The target is an SCP2 domain-containing protein from Alphaproteobacteria: MPSTEILDALNADPSVQRRLRFANCVFRIETGGDCWLLALQGGKVAPAPADAAADVTIRIAPEAWAAFQQPVPPPGCHDIYAMAETGRADVSGDFLTLFRYSYVLKDILQQLATGRMFG

The starting binder is a 119-residue nanobody: EVQLVESGGGVVQPGGSLRLSCAASGSTSSDDLRAWYRQAPGKQRELVALIFLPHMTDSADSVKGRFTISRVNAKDTVYLQMNSLRPEDTALYYCYMLPRPDDELGEYWGQGTLVTVSS

In silico complex, binder last:
């Protein structure tokens, strides 16, 4: 489960609120043996119910996830698209939804993965 | 403002090929998503194929292996290569663009180009 403190900080950020204001989707993120279901809805990010269907599934190889968690991730592991292009992640589902929220999702995942707040 | 202009539609026999082109003009970027949709008479408009950078593509199951989307950024043009055409591919084909991730205000449609597959 992602940190509640980090989720609360994300949801207090006006930029996150604005970028997610029309969102109504669920992302499934599989990382190093963990599975996160993140609901992006109405300007907020929260854990989704365990039985929620995901609109987009992202399966990240353990070594890529570890590299992504570094303060400055190396090229090829620095975002979801780079990892997918180099075979380090598999993405399936609704690619329009992925595209619409890909920048805010990257920021959310970096914050949840590293514990760093938005700058 | 962005304008999308399709070309390449026409009448072709089953088993034939066509290549659709969609040229974009105006304020575009390399981060946009481009897609082709189609709508047959009496049917809902459906996604055919999409492409967004760096090399993320997807297509509908009904056209996988037969249709290929590609993009030439220097010409700001997206193509749909349609091979092994079938009568059920008959439709009005629309070019589509989302200008960038996290942009809730923008999407653009072309006026469509007609593809008719008949003997």
């Amino acid at each position: 489960m992602p940190s509640t403190e980090i989720l609360d900080a994300l949801n207090a950020d006006p930029s996150v609120q604005r970028r997610l204001r029309f969102a109504n989707c669920v992302f499934r993120i599989e990382t190093g043996g963990d599975c996160w279901l993140l609901a992006l809805q109405g300007g907020k990010v929260a854990p989704a119910p365990a039985d929620a269907a995901a609109d987009v599934t992202i399966r990240i190889a353990p070594e890529a996830w570890a590299a992504f968690q570094q303060p400055v991730p190396p090229p090829g592991c620095h975002d979801i698209y780079a990892m997918a292009e180099t075979g380090r992640a598999d993405v399936s589902g609704d690619f329009l939804t992925l595209f619409r929220y890909s920048y805010v999702l990257k920021d959310i995942l970096q914050q949840l993965a590293t514990g760093r707040m938005f700058g | 403002e962005v304008q999308l202009v399709e070309s390449g539609g026409g009448v072709v026999q089953p088993g034939g090929s066509l290549r659709l082109s969609c040229a974009a003009s105006g304020s575009t970027s390399s981060d946009d998503l481009r897609a082709w949709y189609r709508q047959a008479p009496g049917k809902q408009r459906e996604l055919v194929a999409l492409i967004f950078l760096p090399h993320m593509t997807d297509s509908a199951d009904s056209v996988k292996g037969r249709f290929t989307i590609s993009r030439v950024n220097a010409k700001d043009t997206v193509y749909l290569q349609m091979n092994s055409l079938r009568p059920e591919d008959t439709a009005l084909y629309y070019c589509y663009m989302l200008p960038r991730p996290d942009d809730e205000l923008g999407e653009y449609w072309g006026q469509g180009t007609l593809v008719t597959v008949s003997s």

The site is largely helical. In the starting model, binder Leu33, Leu50, Phe52, Met56 and Leu98 cover a hydrophobic patch around target Phe95, Leu96 and Phe99. Binder Asp31 hydrogen-bonds to target Tyr103, while binder Glu104 and Glu107 form salt bridges with target Arg21 and Arg100, respectively.

Nothing here is measured; all structures and binding effects are computational predictions. Numbering runs sequentially along each chain, without an antibody scheme. Mutations are always in the binder, and each mutant is built on and compared with the reference, the best design so far.

## Glycine at 102

Is p.Asp102Gly tolerated without loss of predicted affinity? No, affinity drops. Binder Asp102 only grazes target Arg19 and Tyr103, and glycine makes no lasting contact. With so little contact lost, extra CDR3 flexibility may be the cost.

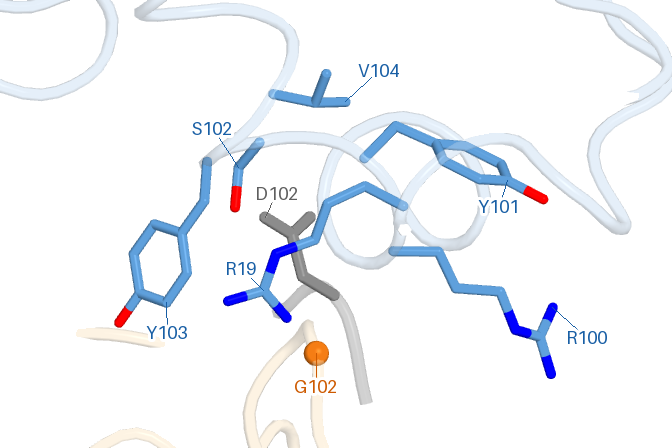
Here p.Asp102Gly appears near target Arg19 and Tyr103, with the old side chain gray, the new orange and target residues blue. Dashes in these pictures mark polar contacts in a single prediction; a bond that most other predictions lack is treated as absent in the text.

## Positions 32 and 101

Does p.Asp32Tyr + p.Pro101Val gain or lose predicted affinity? It loses. Valine gives up the proline's packing against target Phe99 and Tyr103, and the salt bridge to target Arg21 disappears. New contacts from binder Arg100 to target Tyr81 and Phe99 apparently cannot compensate.

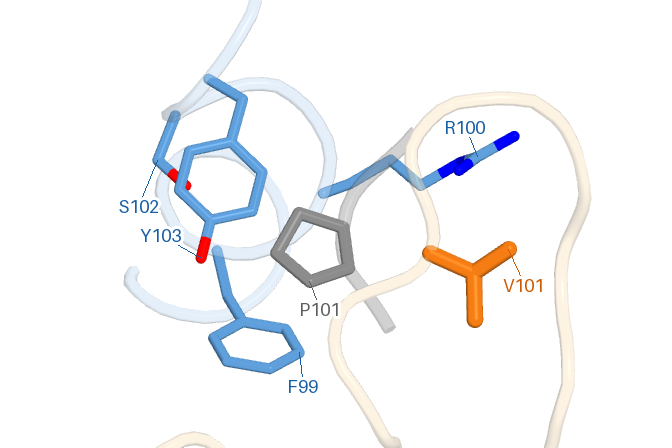
The p.Pro101Val site, with target Phe99 and Tyr103.

## Tryptophan at 57

How does p.Thr57Trp rank in predicted binding? Below the reference. Tryptophan, like threonine, merely brushes target Phe95. Binder Phe52 loses that residue and binder His55 loses target Glu85, suggesting that the bulk disturbs CDR2.

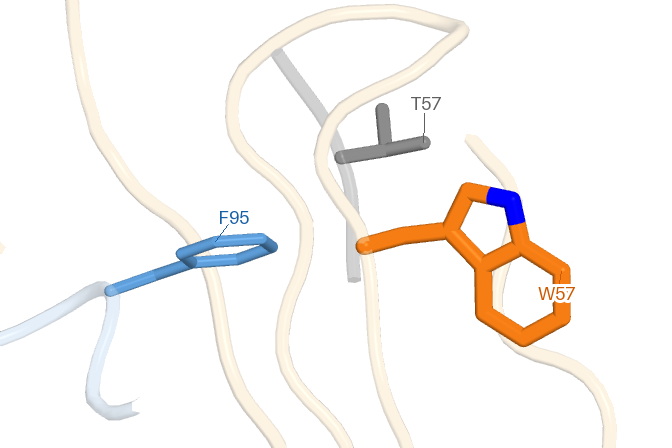
The p.Thr57Trp site, with target Phe95.

## Replacing three charges

Is p.Asp32Val + p.Leu98Tyr + p.Arg100Leu + p.Glu104Tyr tolerated? No, predicted affinity falls. Binder Leu98 had packed against target Phe99 and Arg100, and binder Glu104 had paired with target Arg21. The mutant cannot be placed reliably, so the cause stays open.

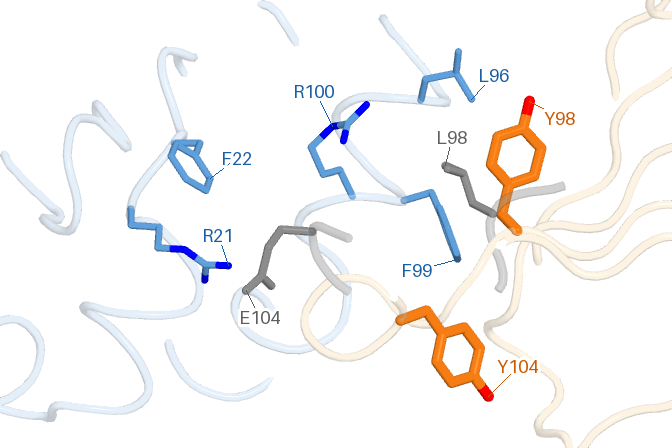
The p.Leu98Tyr + p.Glu104Tyr sites, with target Arg21, Phe99 and Arg100.

## A hydrophobic pair in CDR3

Does p.Pro101Ile + p.Asp102Phe raise or lower computed affinity? It lowers it. Neither new side chain settles on the target, although binder Arg100 takes over the proline's partners, target Phe99 and Tyr103.

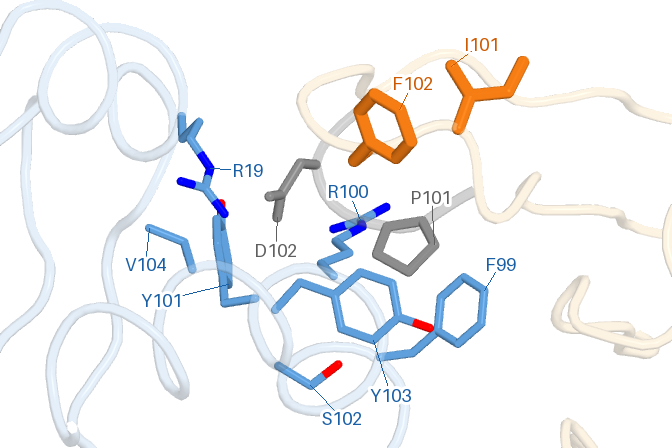
The p.Pro101Ile + p.Asp102Phe sites, with target Phe99 and Tyr103.

## Across three loops

Where does p.Leu33Val + p.Thr57Lys + p.Asp102Gly + p.Glu104Asp rank in predicted binding? Far below the reference. No dependable pose emerges. Shorter side chains might fall short of target Leu96 and Phe99 from position 33, or target Arg21 from 104, but neither effect is isolated.

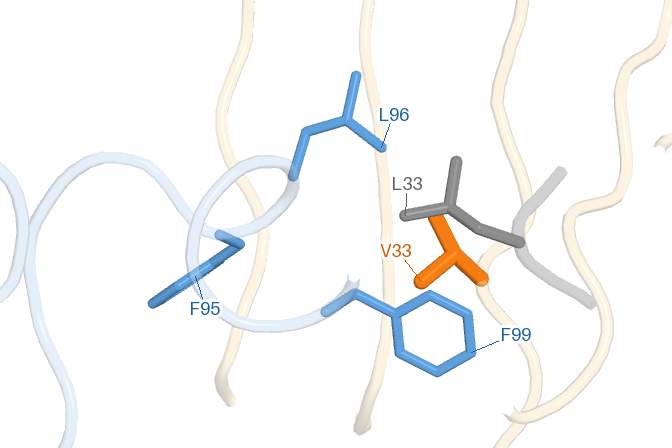
The p.Leu33Val site, with target Phe95, Leu96 and Phe99.

## Two aspartates

Is p.Asp58Asn + p.Asp102Val tolerated? Yes, and predicted affinity even improves, making this the reference. Binder Asn58 keeps the packing against target Phe95 and adds hydrogen bonds to the backbone of target Gly93 and Phe95. Unlike aspartate, its amide can donate such bonds as well as accept them.

Binder Val102 now rests against target Phe99 and Arg100, and binder Arg100 bonds to target Tyr81 and the Phe99 backbone, while binder Pro101 loses its packing. Either mutation, or both, could supply the gain.

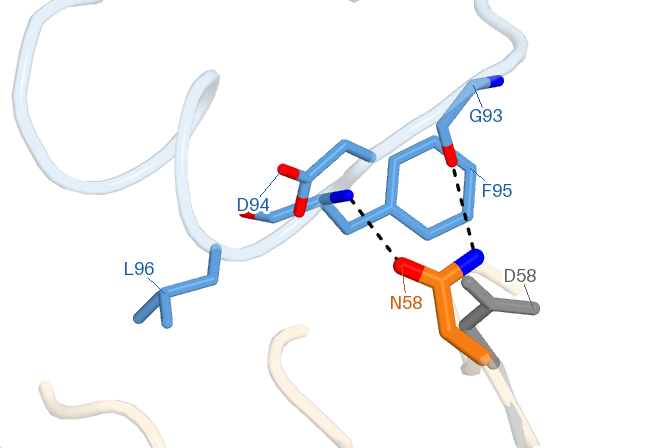
The p.Asp58Asn site, with target Gly93 and Phe95 and the old binder overlaid on the new pose.

## Four smaller side chains

Does p.Phe52Asp + p.Thr57Ser + p.Leu98Val + p.Asp103Ser gain or lose predicted affinity? It loses heavily, and its pose is uncertain. Putting a charge where binder Phe52 met target Tyr81 and Phe99 is one plausible cause.

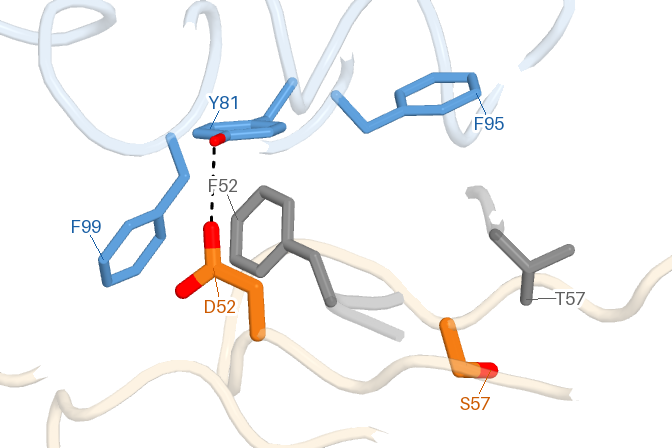
The p.Phe52Asp + p.Thr57Ser sites, with target Tyr81, Phe95 and Phe99.

## Valine at 50

How does p.Leu50Val rank in modelled binding? About level with the reference, which stays. Packing shifts from target Leu96 to Phe95, apparently trading one hydrophobic contact for another.

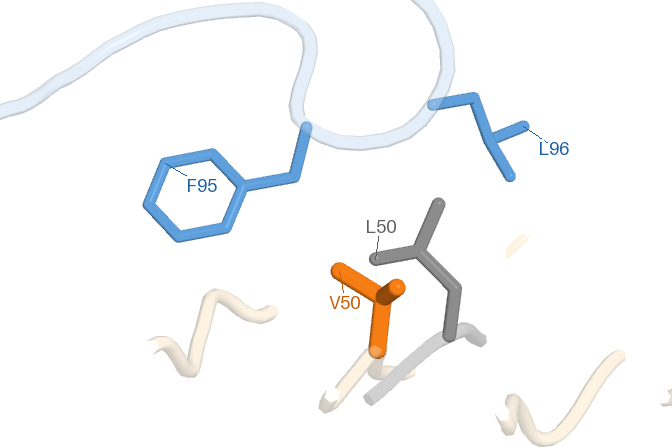
The p.Leu50Val site, with target Phe95 and Leu96.

## Revisiting position 58

Is p.Thr28Ile + p.Leu53Ser + p.Asn58Asp + p.Arg100His tolerated? No, predicted affinity is lost. Binder Ser53 gains a hydrogen bond to target Glu85, but position 58 gives up both backbone bonds and position 100 its bond to target Tyr81. Those losses may outweigh the gain.

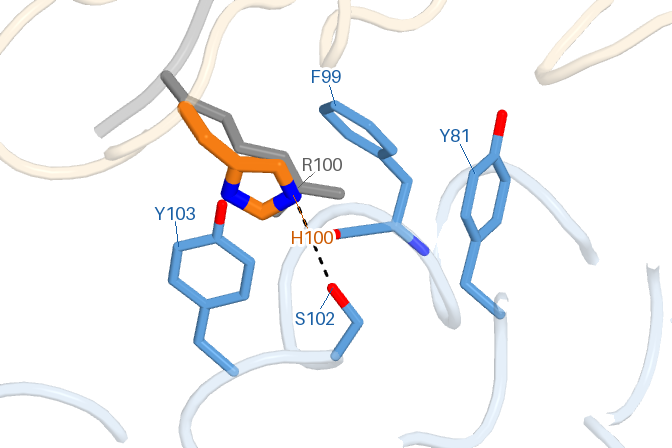
The p.Arg100His site, with target Tyr81, Phe99 and Tyr103.

## Positions 56 and 100

Does p.Met56Leu + p.Arg100His strengthen or weaken predicted binding? It weakens it greatly. Binder Met56 lay against target Tyr81, Val91 and Phe95, whereas leucine just skims target Ala84. Histidine also loses the arginine's hydrogen bonds. Methionine's unbranched reach may matter, though the two effects cannot be separated.

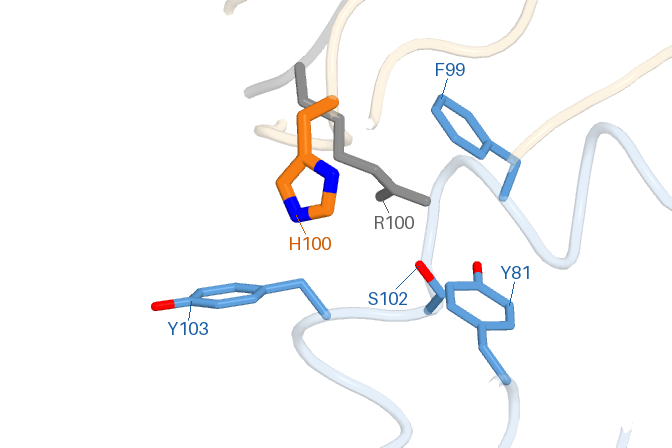
The p.Arg100His site, with target Phe99, Ser102 and Tyr103.

## Lysine at 50

Where does p.Leu50Lys rank in predicted binding? Far below the reference, with no trustworthy pose. Leucine packed against target Leu96 and valine was tolerated, so a charge in this hydrophobic patch is the likely problem.

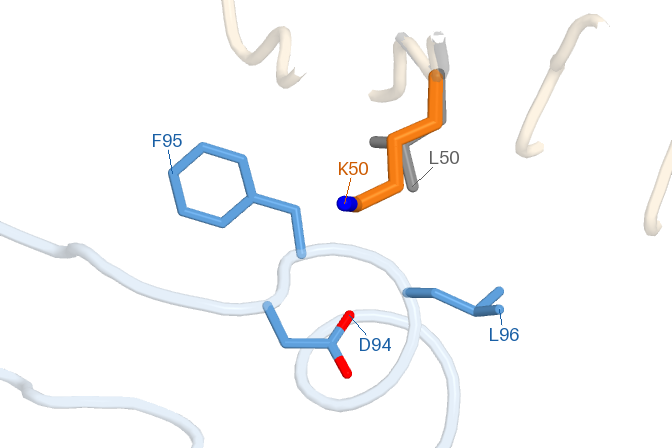
The p.Leu50Lys mutant overlaid on the earlier pose, with target Asp94, Phe95 and Leu96.

## Two asparagines

Is p.Leu53Asn + p.Tyr96Asn tolerated? No, computed affinity declines. Binder Asn53 hardly reaches target Glu85, where leucine had packed, and binder positions 96 and 98 both lose touch with target Arg100. Thinner packing may explain the result.

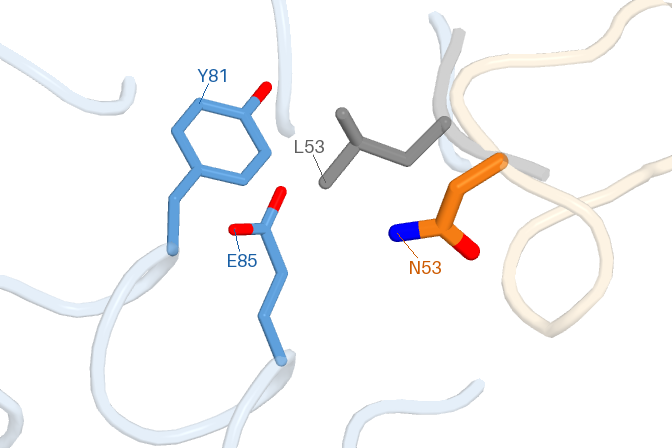
The p.Leu53Asn site, with target Tyr81 and Glu85.

## Isoleucine at 98

Does p.Leu98Ile gain or lose predicted affinity? It gains, and becomes the reference. Isoleucine keeps target Phe99 but lets go of target Arg100. Binder Leu50 picks up target Phe95, and binder Phe52 swaps target Tyr81 for target Leu98 and Ser102. Branching nearer the backbone may reseat the neighbours, though these mixed changes offer no simple explanation.

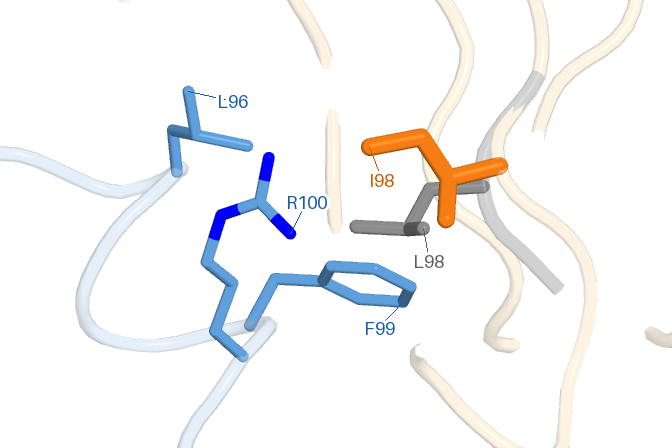
The p.Leu98Ile site, with target Leu96, Phe99 and Arg100.

## Position 32 and a CDR3 stretch

How does p.Asp32Asn + p.Pro99Gln + p.Arg100His + p.Pro101Val rank in predicted binding? Above the reference, so all four carry forward. Binder His100 keeps the backbone bond to target Phe99 and the packing against target Phe99 and Tyr103. The other three make little or no contact.

The benefit may be indirect: binder Asp31, Leu33 and Phe52 gain packing against target Phe99, Leu96 and Tyr81, respectively, although some other contacts go. No single mutation can take the credit.

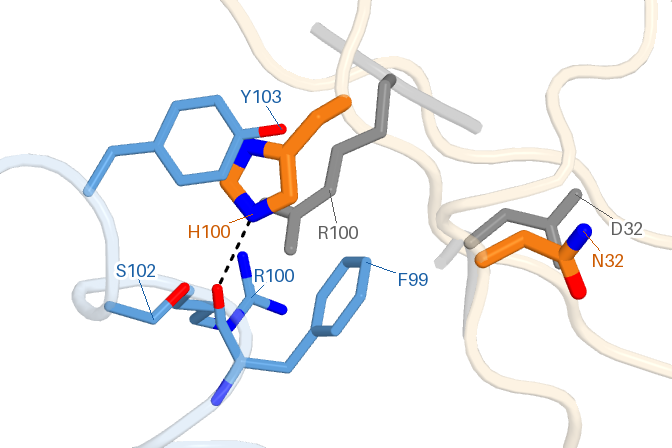
The p.Asp32Asn + p.Arg100His sites, with target Phe99 and Tyr103.

## Positions 53 and 103

Is p.Leu53Ser + p.Asp103Glu tolerated? Yes, with predicted affinity about unchanged, so the reference stays. Serine replaces packing against target Glu85 with a hydrogen bond, and glutamate only brushes target Arg18 and Arg19.

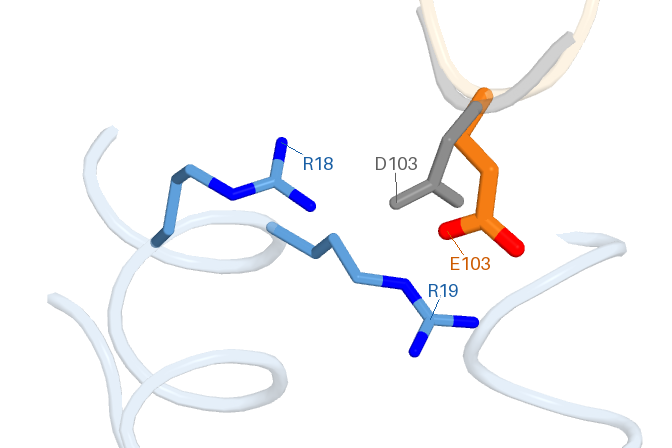
The p.Asp103Glu site, with target Arg18 and Arg19.

## Leucine at 52

Does p.Phe52Leu gain or lose predicted affinity? Neither appreciably, and the reference holds. Leucine still meets target Tyr81 and Phe99, suggesting that hydrophobic bulk suffices without an aromatic ring.

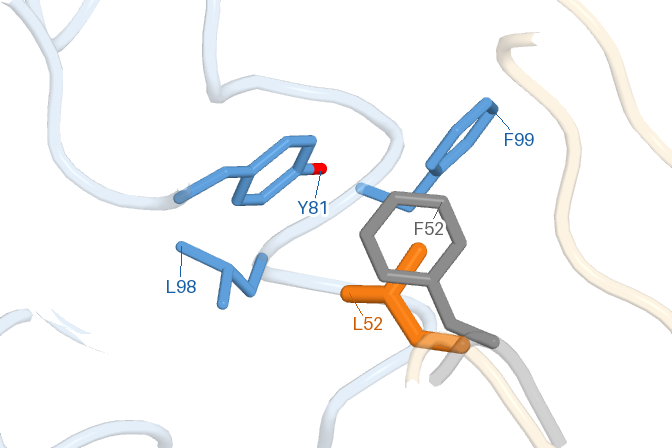
The p.Phe52Leu site, with target Tyr81, Leu98 and Phe99.

## Two aromatic rings

Where does p.Leu33Phe + p.Asp103Tyr rank in predicted binding? Far below the reference. Binder Phe33 adds contact with target Phe95, and the new tyrosine packs against target Arg19 and Tyr103. Yet binder Asn58 loses both backbone bonds, so the added bulk may push CDR2 out of position.

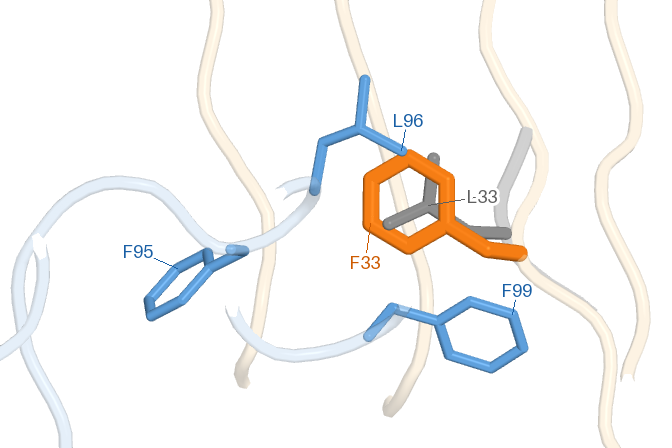
The p.Leu33Phe site, with target Phe95, Leu96 and Phe99.

## CDR2 and CDR3 together

Is p.Leu53Met + p.Thr57Ala + p.Tyr96Gln + p.Leu105Asn tolerated? No, predicted affinity falls sharply. Binder positions 53 and 57 keep their contacts, but 96 and 105 disengage, removing the leucine's packing against target Arg100. Binder Phe52 and Met56 also lose target Tyr81, so several losses may contribute.

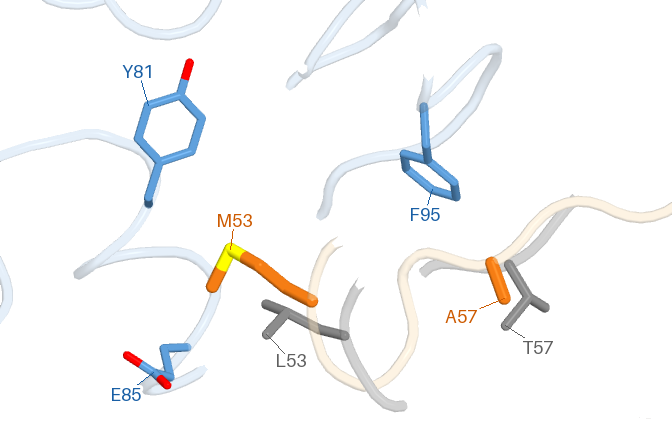
The p.Leu53Met + p.Thr57Ala sites, with target Tyr81, Glu85 and Phe95.

## What this target wants

The best design carries p.Asp32Asn + p.Asp58Asn + p.Leu98Ile + p.Pro99Gln + p.Arg100His + p.Pro101Val + p.Asp102Val. It ranks far above the start in predicted binding, with a confidently modelled interface.

Its sequence is: EVQLVESGGGVVQPGGSLRLSCAASGSTSSDNLRAWYRQAPGKQRELVALIFLPHMTNSADSVKGRFTISRVNAKDTVYLQMNSLRPEDTALYYCYMIQHVVDELGEYWGQGTLVTVSS

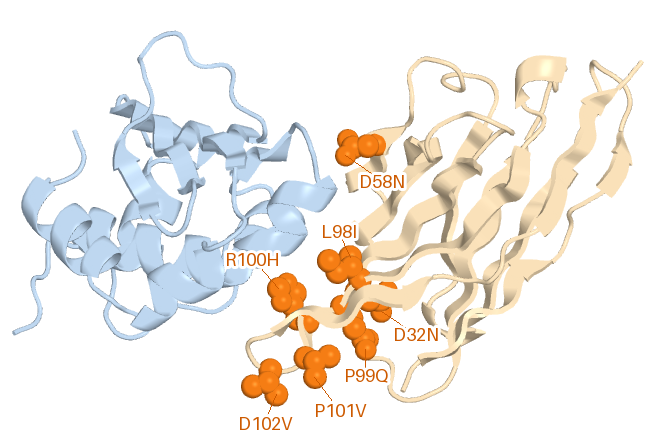
The final complex, with the target pale blue, the binder pale orange and side chains that differ from the start as orange spheres.

The predictions favor closely fitted hydrophobic side chains over target Tyr81, Phe95, Leu96 and Phe99. On the binder, that means leucine at 33, leucine or valine at 50, phenylalanine or leucine at 52, probably methionine at 56, and isoleucine at 98, the only improvement isolated by a single mutation.

Around that core, the favored design uses binder Asn58 and His100 to hydrogen-bond to the target backbone. Binder Asp31 bonds to target Tyr103, while binder Leu105 and Glu107 meet target Arg100 with packing and a salt bridge.

The predictions argue against lysine at binder position 50, tryptophan at 57 and glycine at 102. Less certainly, they disfavor a charge at 52, small polar residues at 96 and 105, and added rings that gain packing at the expense of backbone hydrogen bonds.